Client: The target is a cold shock domain-containing protein from Betaproteobacteria.

Target sequence: MANARYRGILNAYNPVKGIGFIRREKGKDVFVLYSDFVTADGDSAAVVGTQIEFELEEPQSPKGPRAKNVIIVG

Starting antibody Fv: VH: EVQLVESGGGLVQPGGSLRLSCAASEFTISSYAMSWVRQAPGKGLEWVSVIFKRGVTYYADSVKGRFTISRDSSKNTLYLQMNSLRAEDTAVYYCARLLGRDGLDYWGQGTLVTVSS VL: DIQMTQPPSPLFASVGDRVTITCRASQSISKYLAWYQQKPGKAPKLLIYKASTLQSGVPSRFSGSGSETEFTLTISSLQPDDFATYYCQQVLRLPLTFGQGTKVEIK

Folding the sequences together gives this model.
Amino acid sequence: MANARYRGILNAYNPVKGIGFIRREKGKDVFVLYSDFVTADGDSAAVVGTQIEFELEEPQSPKGPRAKNVIIVG
Amino acid sequence: EVQLVESGGGLVQPGGSLRLSCAASEFTISSYAMSWVRQAPGKGLEWVSVIFKRGVTYYADSVKGRFTISRDSSKNTLYLQMNSLRAEDTAVYYCARLLGRDGLDYWGQGTLVTVSS
Amino acid sequence: DIQMTQPPSPLFASVGDRVTITCRASQSISKYLAWYQQKPGKAPKLLIYKASTLQSGVPSRFSGSGSETEFTLTISSLQPDDFATYYCQQVLRLPLTFGQGTKVEIK
Repeated sequence: MANARYRGILNAYNPVKGIGFIRREKGKDVFVLYSDFVTADGDSAAVVGTQIEFELEEPQSPKGPRAKNVIIVG
Repeated sequence: EVQLVESGGGLVQPGGSLRLSCAASEFTISSYAMSWVRQAPGKGLEWVSVIFKRGVTYYADSVKGRFTISRDSSKNTLYLQMNSLRAEDTAVYYCARLLGRDGLDYWGQGTLVTVSS
Repeated sequence: DIQMTQPPSPLFASVGDRVTITCRASQSISKYLAWYQQKPGKAPKLLIYKASTLQSGVPSRFSGSGSETEFTLTISSLQPDDFATYYCQQVLRLPLTFGQGTKVEIK
């Protein structure tokens, strides 16, 4: 059973701290850390407005959804 | 011109350890993602490990827990510490600069590691 | 993991031939594919990145095309210097997997 992958837009990203949020069409914003990026050079291309593909961390934390295996698309 | 020079390869017994070095010139190694790629004799290329600009590291499953990628910015040098070596680790080891999603734009000439009884 | 498949080696060709090498990804990698050339005893050399962009210093007889899962490297008129092994690599996501390589040999 493959993990579901979702798409969203990087809505906020602090490139110094490597902390951000992914906006989805539906649902809460999803928290992302620089270490969650599995794109070829990590979070180096992560800027606000970037299209993001990701998995959701399971089980979900009481603090809200968090991204895993994050790639920057396009 | 950008140069990457690997060293530290040699003959080692199974279960042994070896540290590879990759000296970089004409660019600052900590300003780029850096990768190790290996090639067993007569075989294809296999990605081994990457260290990103921020220092985050990733490893191929075949080496995870046994190999450690690191760097020393003061010496402009990339390292690969290889522990618990196996015969299947026998290969030429290349260091290469990873330029984002463009790929590996500069390669060293490689250093041979032979793991044999 | 994303698997990259190249056709069986070797591919036999003569000087002057149009040579096409294919590469298939097990899932979409958008355009994030690199092509490398490797000659015996030497390190690989980047030829093409983002599927179709030539690296600086690469002769214009080399070209790349494709997206998503199917990609090609084309040599429009094979030269003696082009007998080598060619690797594709997906550079979208870790682990950064290579194809098995396609060796271009003299016919």

Consultant: All structures and binding changes here come from computational prediction rather than measurement.

Client: Numbering each chain sequentially, what does heavy Arg101Leu do?

Consultant: The modelled interaction gets much weaker. Arg101, in heavy CDR3, lies against target Thr39 and hydrogen-bonds to the Ile72 backbone. Leucine's side chain cannot donate that bond, which may be part of why no reliable complex emerges.

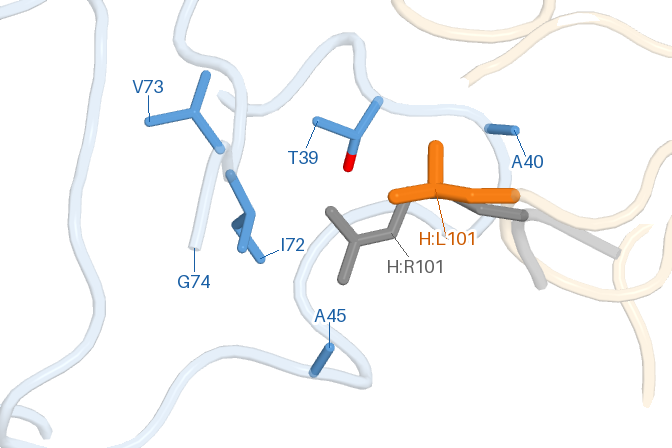
Heavy Arg101Leu near target Thr39 and Ile72, with the old side chain gray, the new one orange and target residues blue. The close-ups each come from a single predicted structure, whose polar contacts are dashed; only those that persist from model to model count as bonds in the text.

Client: And heavy Arg101Asn?

Consultant: It comes out behind in the prediction. Asparagine is polar but apparently too short: it loses target Thr39 and Ile72 and only grazes Ala40. Light Arg93 also slips off target Val38.

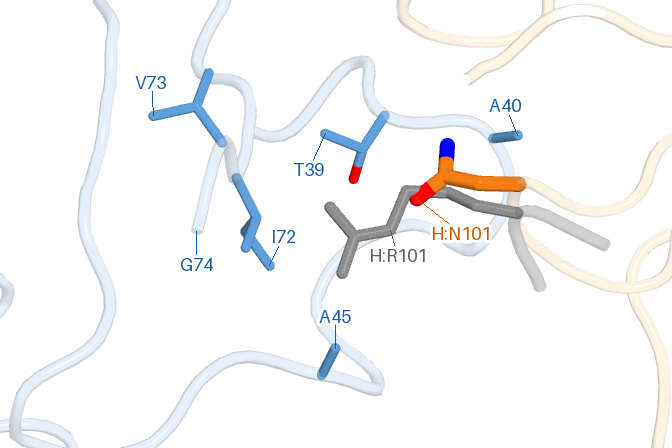
Heavy Arg101Asn beside target Thr39, Ala40 and Ile72.

Client: What about heavy Phe52Tyr and Val56Ile with light Leu96Thr?

Consultant: The predicted effect is negative. In heavy CDR2, Tyr52 keeps phenylalanine's packing on target Ala40 and Gly42, adding contact with Asp41 and a hydrogen bond to the Ala40 backbone. Ile56 rests on target Tyr34 as valine does. In light CDR3, the smaller Thr96 largely lets go of Ala40, although light Leu94 now reaches it. Losing leucine's nonpolar cover could outweigh the gains, but the mutations cannot be separated.

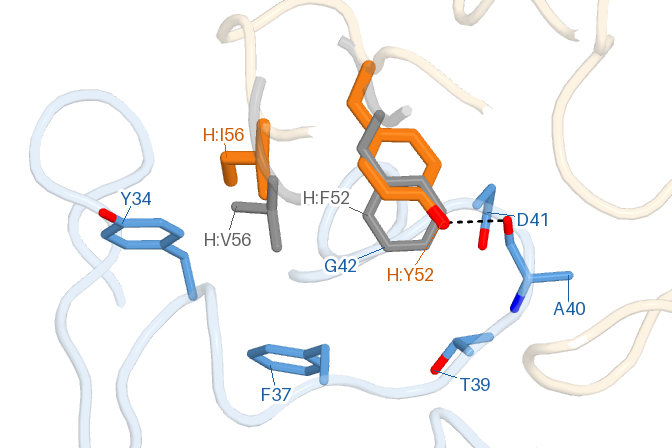
Heavy Phe52Tyr and Val56Ile with target Tyr34, Ala40, Asp41 and Gly42.

Client: How do heavy Leu98Phe and light Leu92His fare together?

Consultant: The modelled interaction weakens. Heavy Phe98 still meets target Ala40, and light His92 keeps its backbone-to-backbone hydrogen bond with that residue. However, Leu92's packing on target Ile71 disappears, as does light Leu96's on Ala40. Heavy Arg101 gains a backbone hydrogen bond to target Asp41, seemingly too little to offset those hydrophobic losses.

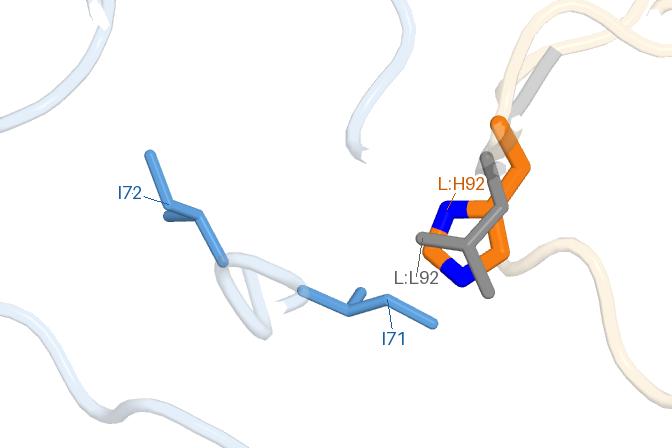
Light Leu92His next to target Ile71 and Ile72.

Client: What happens with heavy Tyr58Ile?

Consultant: The predicted effect is about neutral, so the baseline stays. Tyr58, in heavy CDR2, hydrogen-bonds to the backbone of target Ser35 and Phe37 and leans on Val38. Isoleucine merely brushes Phe37, and light Leu96 loses target Ala40. Tyrosine's bonds therefore seem dispensable, perhaps because they only replace bonds to water.

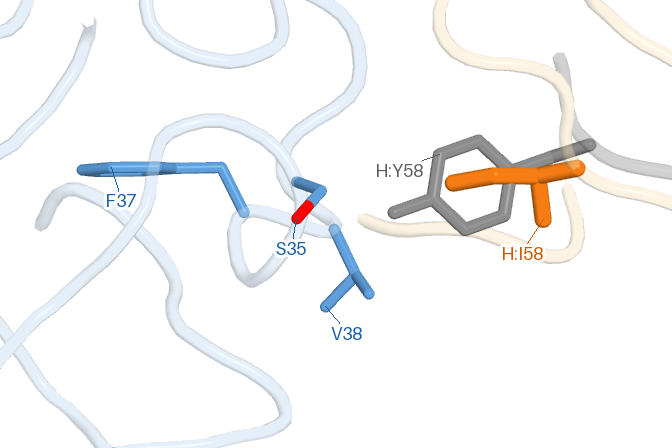
Heavy Tyr58Ile facing target Ser35, Phe37 and Val38.

Client: And heavy Arg101Tyr?

Consultant: This design falls behind in the prediction. Tyrosine preserves the contact with target Thr39 and the hydrogen bond to the Ile72 backbone, and adds packing on Ala40, so the contacts don't explain the decline. Arginine's charge or flexibility may matter, as leucine and asparagine also fail to match it.

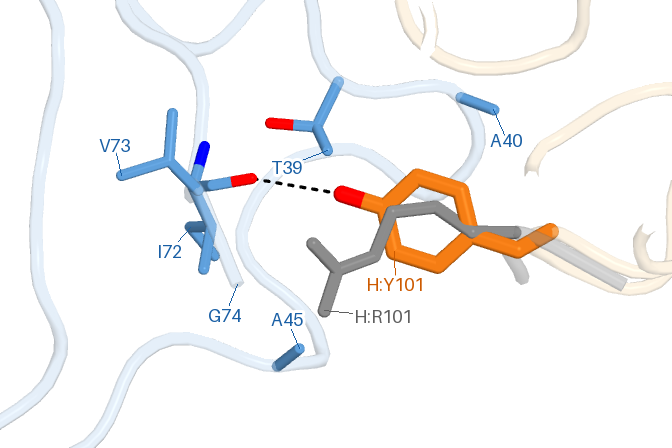
Heavy Arg101Tyr among target Thr39, Ala40 and Ile72.

Client: What about heavy Arg54Pro with Tyr58Leu?

Consultant: The predicted effect is strongly negative, with no dependable docking. Arg54, in heavy CDR2, hydrogen-bonds to the backbone of target Pro15 and Val16, packs against Tyr34 and Asp43, and forms a salt bridge with Asp43. Proline offers neither the hydrogen bonds nor the charge. Since position 58 tolerates isoleucine, Arg54Pro is the likelier cause, though it isn't isolated.

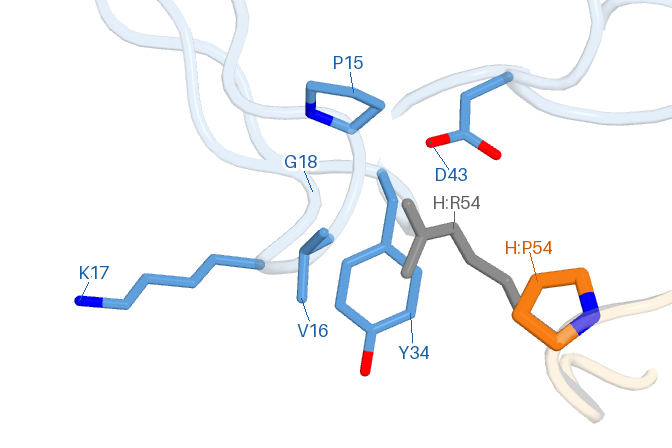
Heavy Arg54Pro, overlaid on the baseline pose, near target Pro15, Val16, Tyr34 and Asp43.

Client: How about heavy Phe52Tyr and Val56Trp with light Arg93Tyr?

Consultant: It lands far behind in the prediction, and its placement is too uncertain to give new contacts. Tryptophan may crowd target Tyr34, where heavy Val56 sits. Light Arg93 packs on target Val38 and Ile71 close to the like-charged Arg5, but any relief from removing that repulsion doesn't rescue this combination.

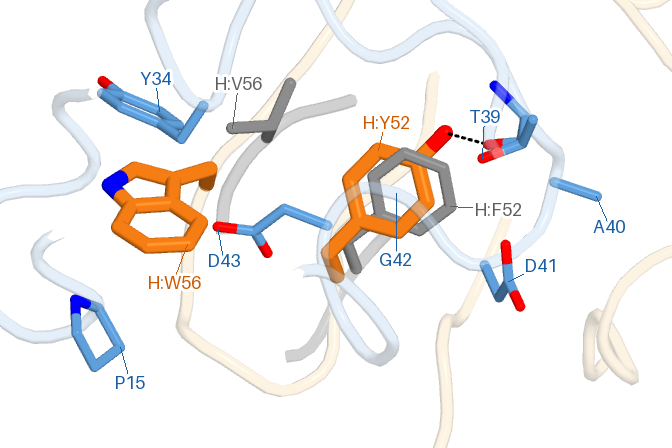
Heavy Phe52Tyr and Val56Trp near target Tyr34, Ala40 and Gly42.

Client: What does heavy Gly100Pro do?

Consultant: The modelled interaction becomes far weaker, leaving no trustworthy pose. Gly100 only skims target Ala40 and Asp41, so there is little direct contact to lose. Proline restricts the backbone and could bend heavy CDR3 out of shape, right beside Arg101.

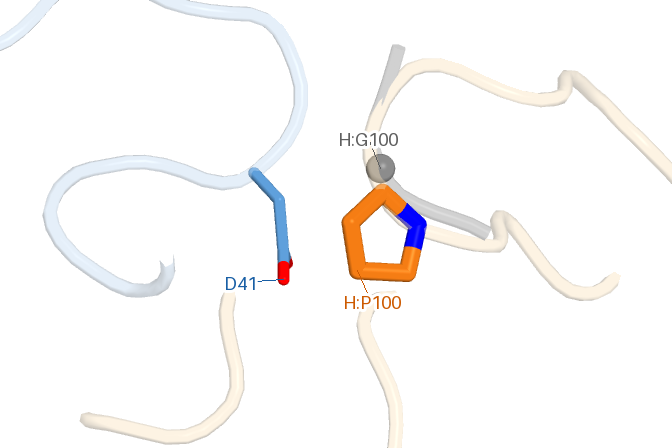
Heavy Gly100Pro near target Asp41.

Client: And heavy Arg54His and Arg101Ile with light Arg93Trp?

Consultant: The predicted effect is heavily negative, and the complex cannot be placed reliably. Histidine is shorter than heavy Arg54 and mostly uncharged, a poor partner for target Asp43. Isoleucine lacks heavy Arg101's side-chain donors for the target Ile72 backbone, while tryptophan adds bulk near target Val38 and Ile71. Any of these could contribute.

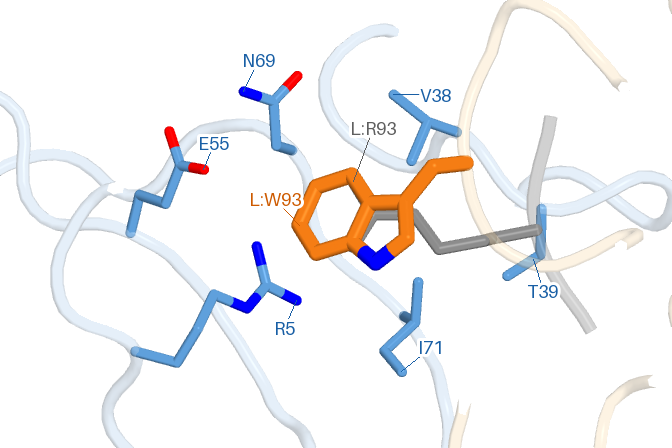
Light Arg93Trp with target Arg5, Val38 and Ile71.

Client: What about heavy Leu99Asn with Leu104Phe?

Consultant: The modelled interaction gets stronger, and this becomes the baseline. Neither heavy CDR3 position has lasting contact with the target before or after, and light Arg93 loses its packing on target Val38. Contacts don't account for the gain; one or both mutations may help support the loop's shape.

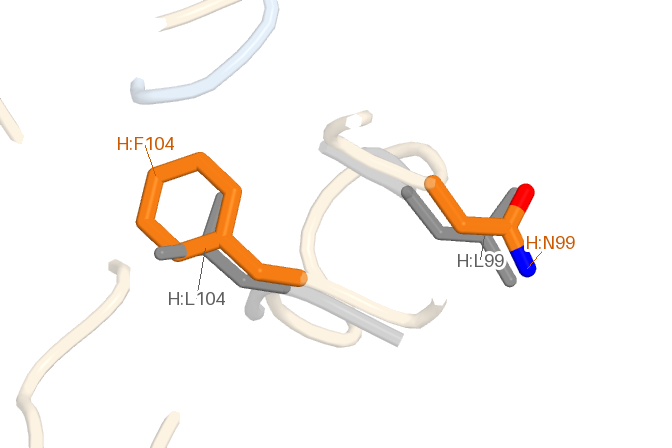
Heavy Leu99Asn and Leu104Phe, with no target residue near enough to draw.

Client: From there, how does heavy Leu98Ser do with light Leu92Ala and Leu96Ile?

Consultant: It trails the baseline in the prediction. Heavy Ser98 gives up leucine's packing on target Ala40 and Asp41. Light Ala92 keeps the backbone bond to Ala40 but no longer reaches Ile71, while light Ile96 still touches Ala40. Heavy Arg54, Val56 and Tyr58 also lose packing on target Asp43, Ser35 and Val38, respectively. Smaller side chains probably loosen the fit.

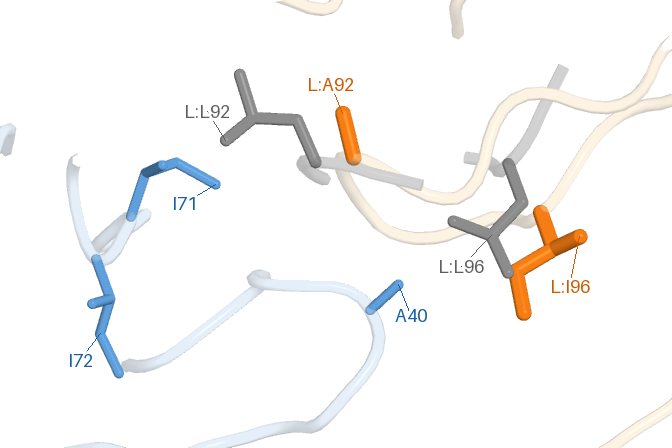
Light Leu92Ala and Leu96Ile beside target Ala40 and Ile71.

Client: And heavy Arg54Glu with light Tyr32Gln and Leu92Val?

Consultant: The modelled interaction weakens sharply, with no credible pose. Glutamate would put a negative charge by target Asp43, turning attraction into repulsion. The design also replaces Tyr32 in light CDR1, which hydrogen-bonds to the target Gly74 backbone, and shortens light Leu92 over target Ile71. Charge reversal is a plausible cause, but the others may share the blame.

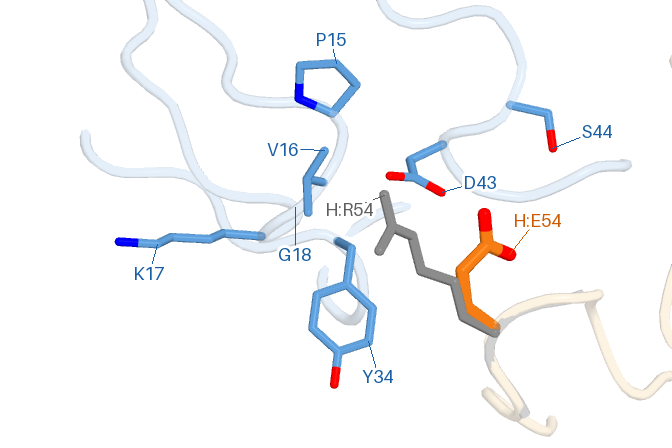
Heavy Arg54Glu, superimposed on the baseline pose, near target Pro15, Val16 and Asp43.

Client: What does heavy Tyr58His do?

Consultant: It comes out ahead in the prediction and is carried forward. Histidine drops tyrosine's hydrogen bonds to target Ser35 and Phe37 and has only glancing contact with Phe37 and Val38. As with isoleucine, those bonds appear unnecessary. A smaller polar ring may sit more comfortably here, though the contacts don't show why.

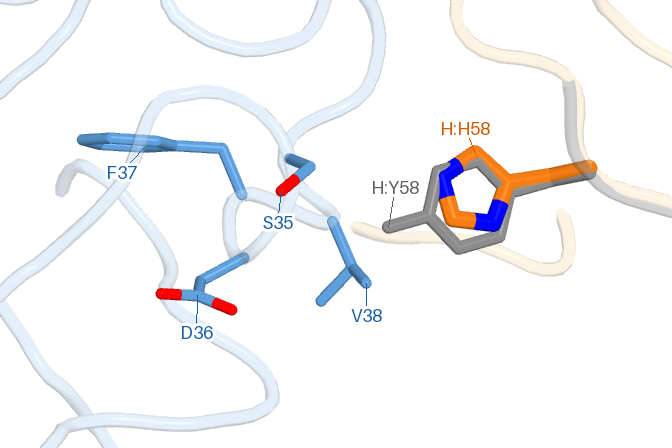
Heavy Tyr58His alongside target Ser35, Phe37 and Val38.

Client: What about heavy Ala33Thr, Phe52His and Asn99Gln?

Consultant: The predicted effect is positive, and all three join the baseline. Phe52 packs on target Ala40, Asp41 and Gly42; His52 keeps the packing on Asp41 and Gly42 and hydrogen-bonds to the backbone of Ala40 and Gly42. A compact polar ring plausibly suits this loop, where small residues leave the backbone accessible. Thr33, in heavy CDR1, grazes Ala40 as well as the Asp41 that alanine skims, and Gln99, like asparagine, makes no steady contact. Light Leu94 also gains packing on Ala40. No single mutation can be credited.

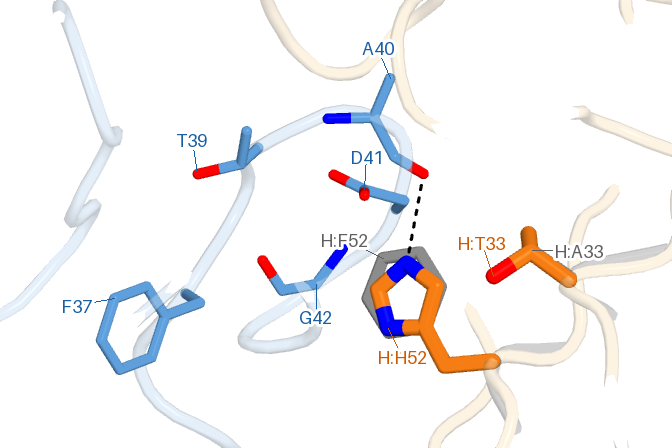
Heavy Phe52His and Ala33Thr around target Ala40, Asp41 and Gly42.

Client: And heavy Arg54Tyr with light Leu96Gly?

Consultant: This falls well behind the baseline in the prediction, a large loss. Tyrosine hardly reaches target Tyr34 and Asp43, forfeiting the salt bridge and the hydrogen bonds to Pro15 and Val16. Glycine removes light Leu96's packing on target Ala40. Both losses probably matter.

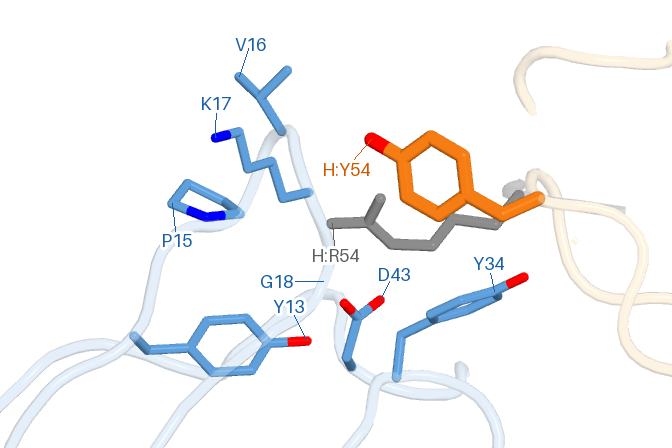
Heavy Arg54Tyr near target Pro15, Val16, Tyr34 and Asp43.

Client: Which design is best overall?

Consultant: The one with heavy Ala33Thr, Phe52His, Tyr58His, Leu99Gln and Leu104Phe and an unchanged light chain. Its predicted interaction is far stronger than the starting design's, and its interface is modelled with confidence.

Final sequence: VH: EVQLVESGGGLVQPGGSLRLSCAASEFTISSYTMSWVRQAPGKGLEWVSVIHKRGVTHYADSVKGRFTISRDSSKNTLYLQMNSLRAEDTAVYYCARLQGRDGFDYWGQGTLVTVSS VL: DIQMTQPPSPLFASVGDRVTITCRASQSISKYLAWYQQKPGKAPKLLIYKASTLQSGVPSRFSGSGSETEFTLTISSLQPDDFATYYCQQVLRLPLTFGQGTKVEIK

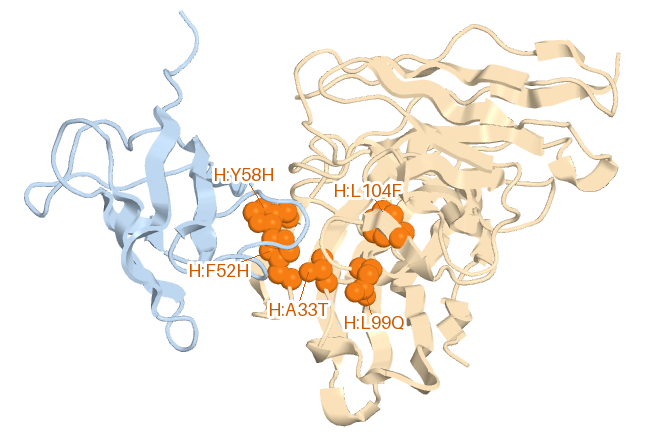
The whole final complex, with the target pale blue, the antibody pale orange and side chains that differ from the start as orange spheres.

Client: So what does this target want from a binder?

Consultant: The predictions favor a close fit around the target stretch from Val38 to Asp43, with an arginine on either side. Heavy Arg54 pairs with Asp43 and bonds to the Pro15 and Val16 backbone, while heavy Arg101 bonds to the backbone of Ile72 and, in the final design, Gly74.

Between them, medium-sized hydrophobic side chains are favored: leucines at heavy 98 and light 94 and 96 around target Ala40, light Leu92 on Ile71, and heavy Val56 on Tyr34. Light 92 and 94 also pair their backbones with target Ala40 and Val38. Histidine is preferred at heavy 58 and, within the combination tried, at heavy 52, where it bonds to the target backbone. Heavy 99 and 104 are worth varying despite lying off the contact surface.

The predictions argue against replacing either heavy-chain arginine, putting proline at heavy 100, or shrinking the leucines around target Ala40 and Ile71, although the evidence on Arg54 and the leucines comes only from combined mutations.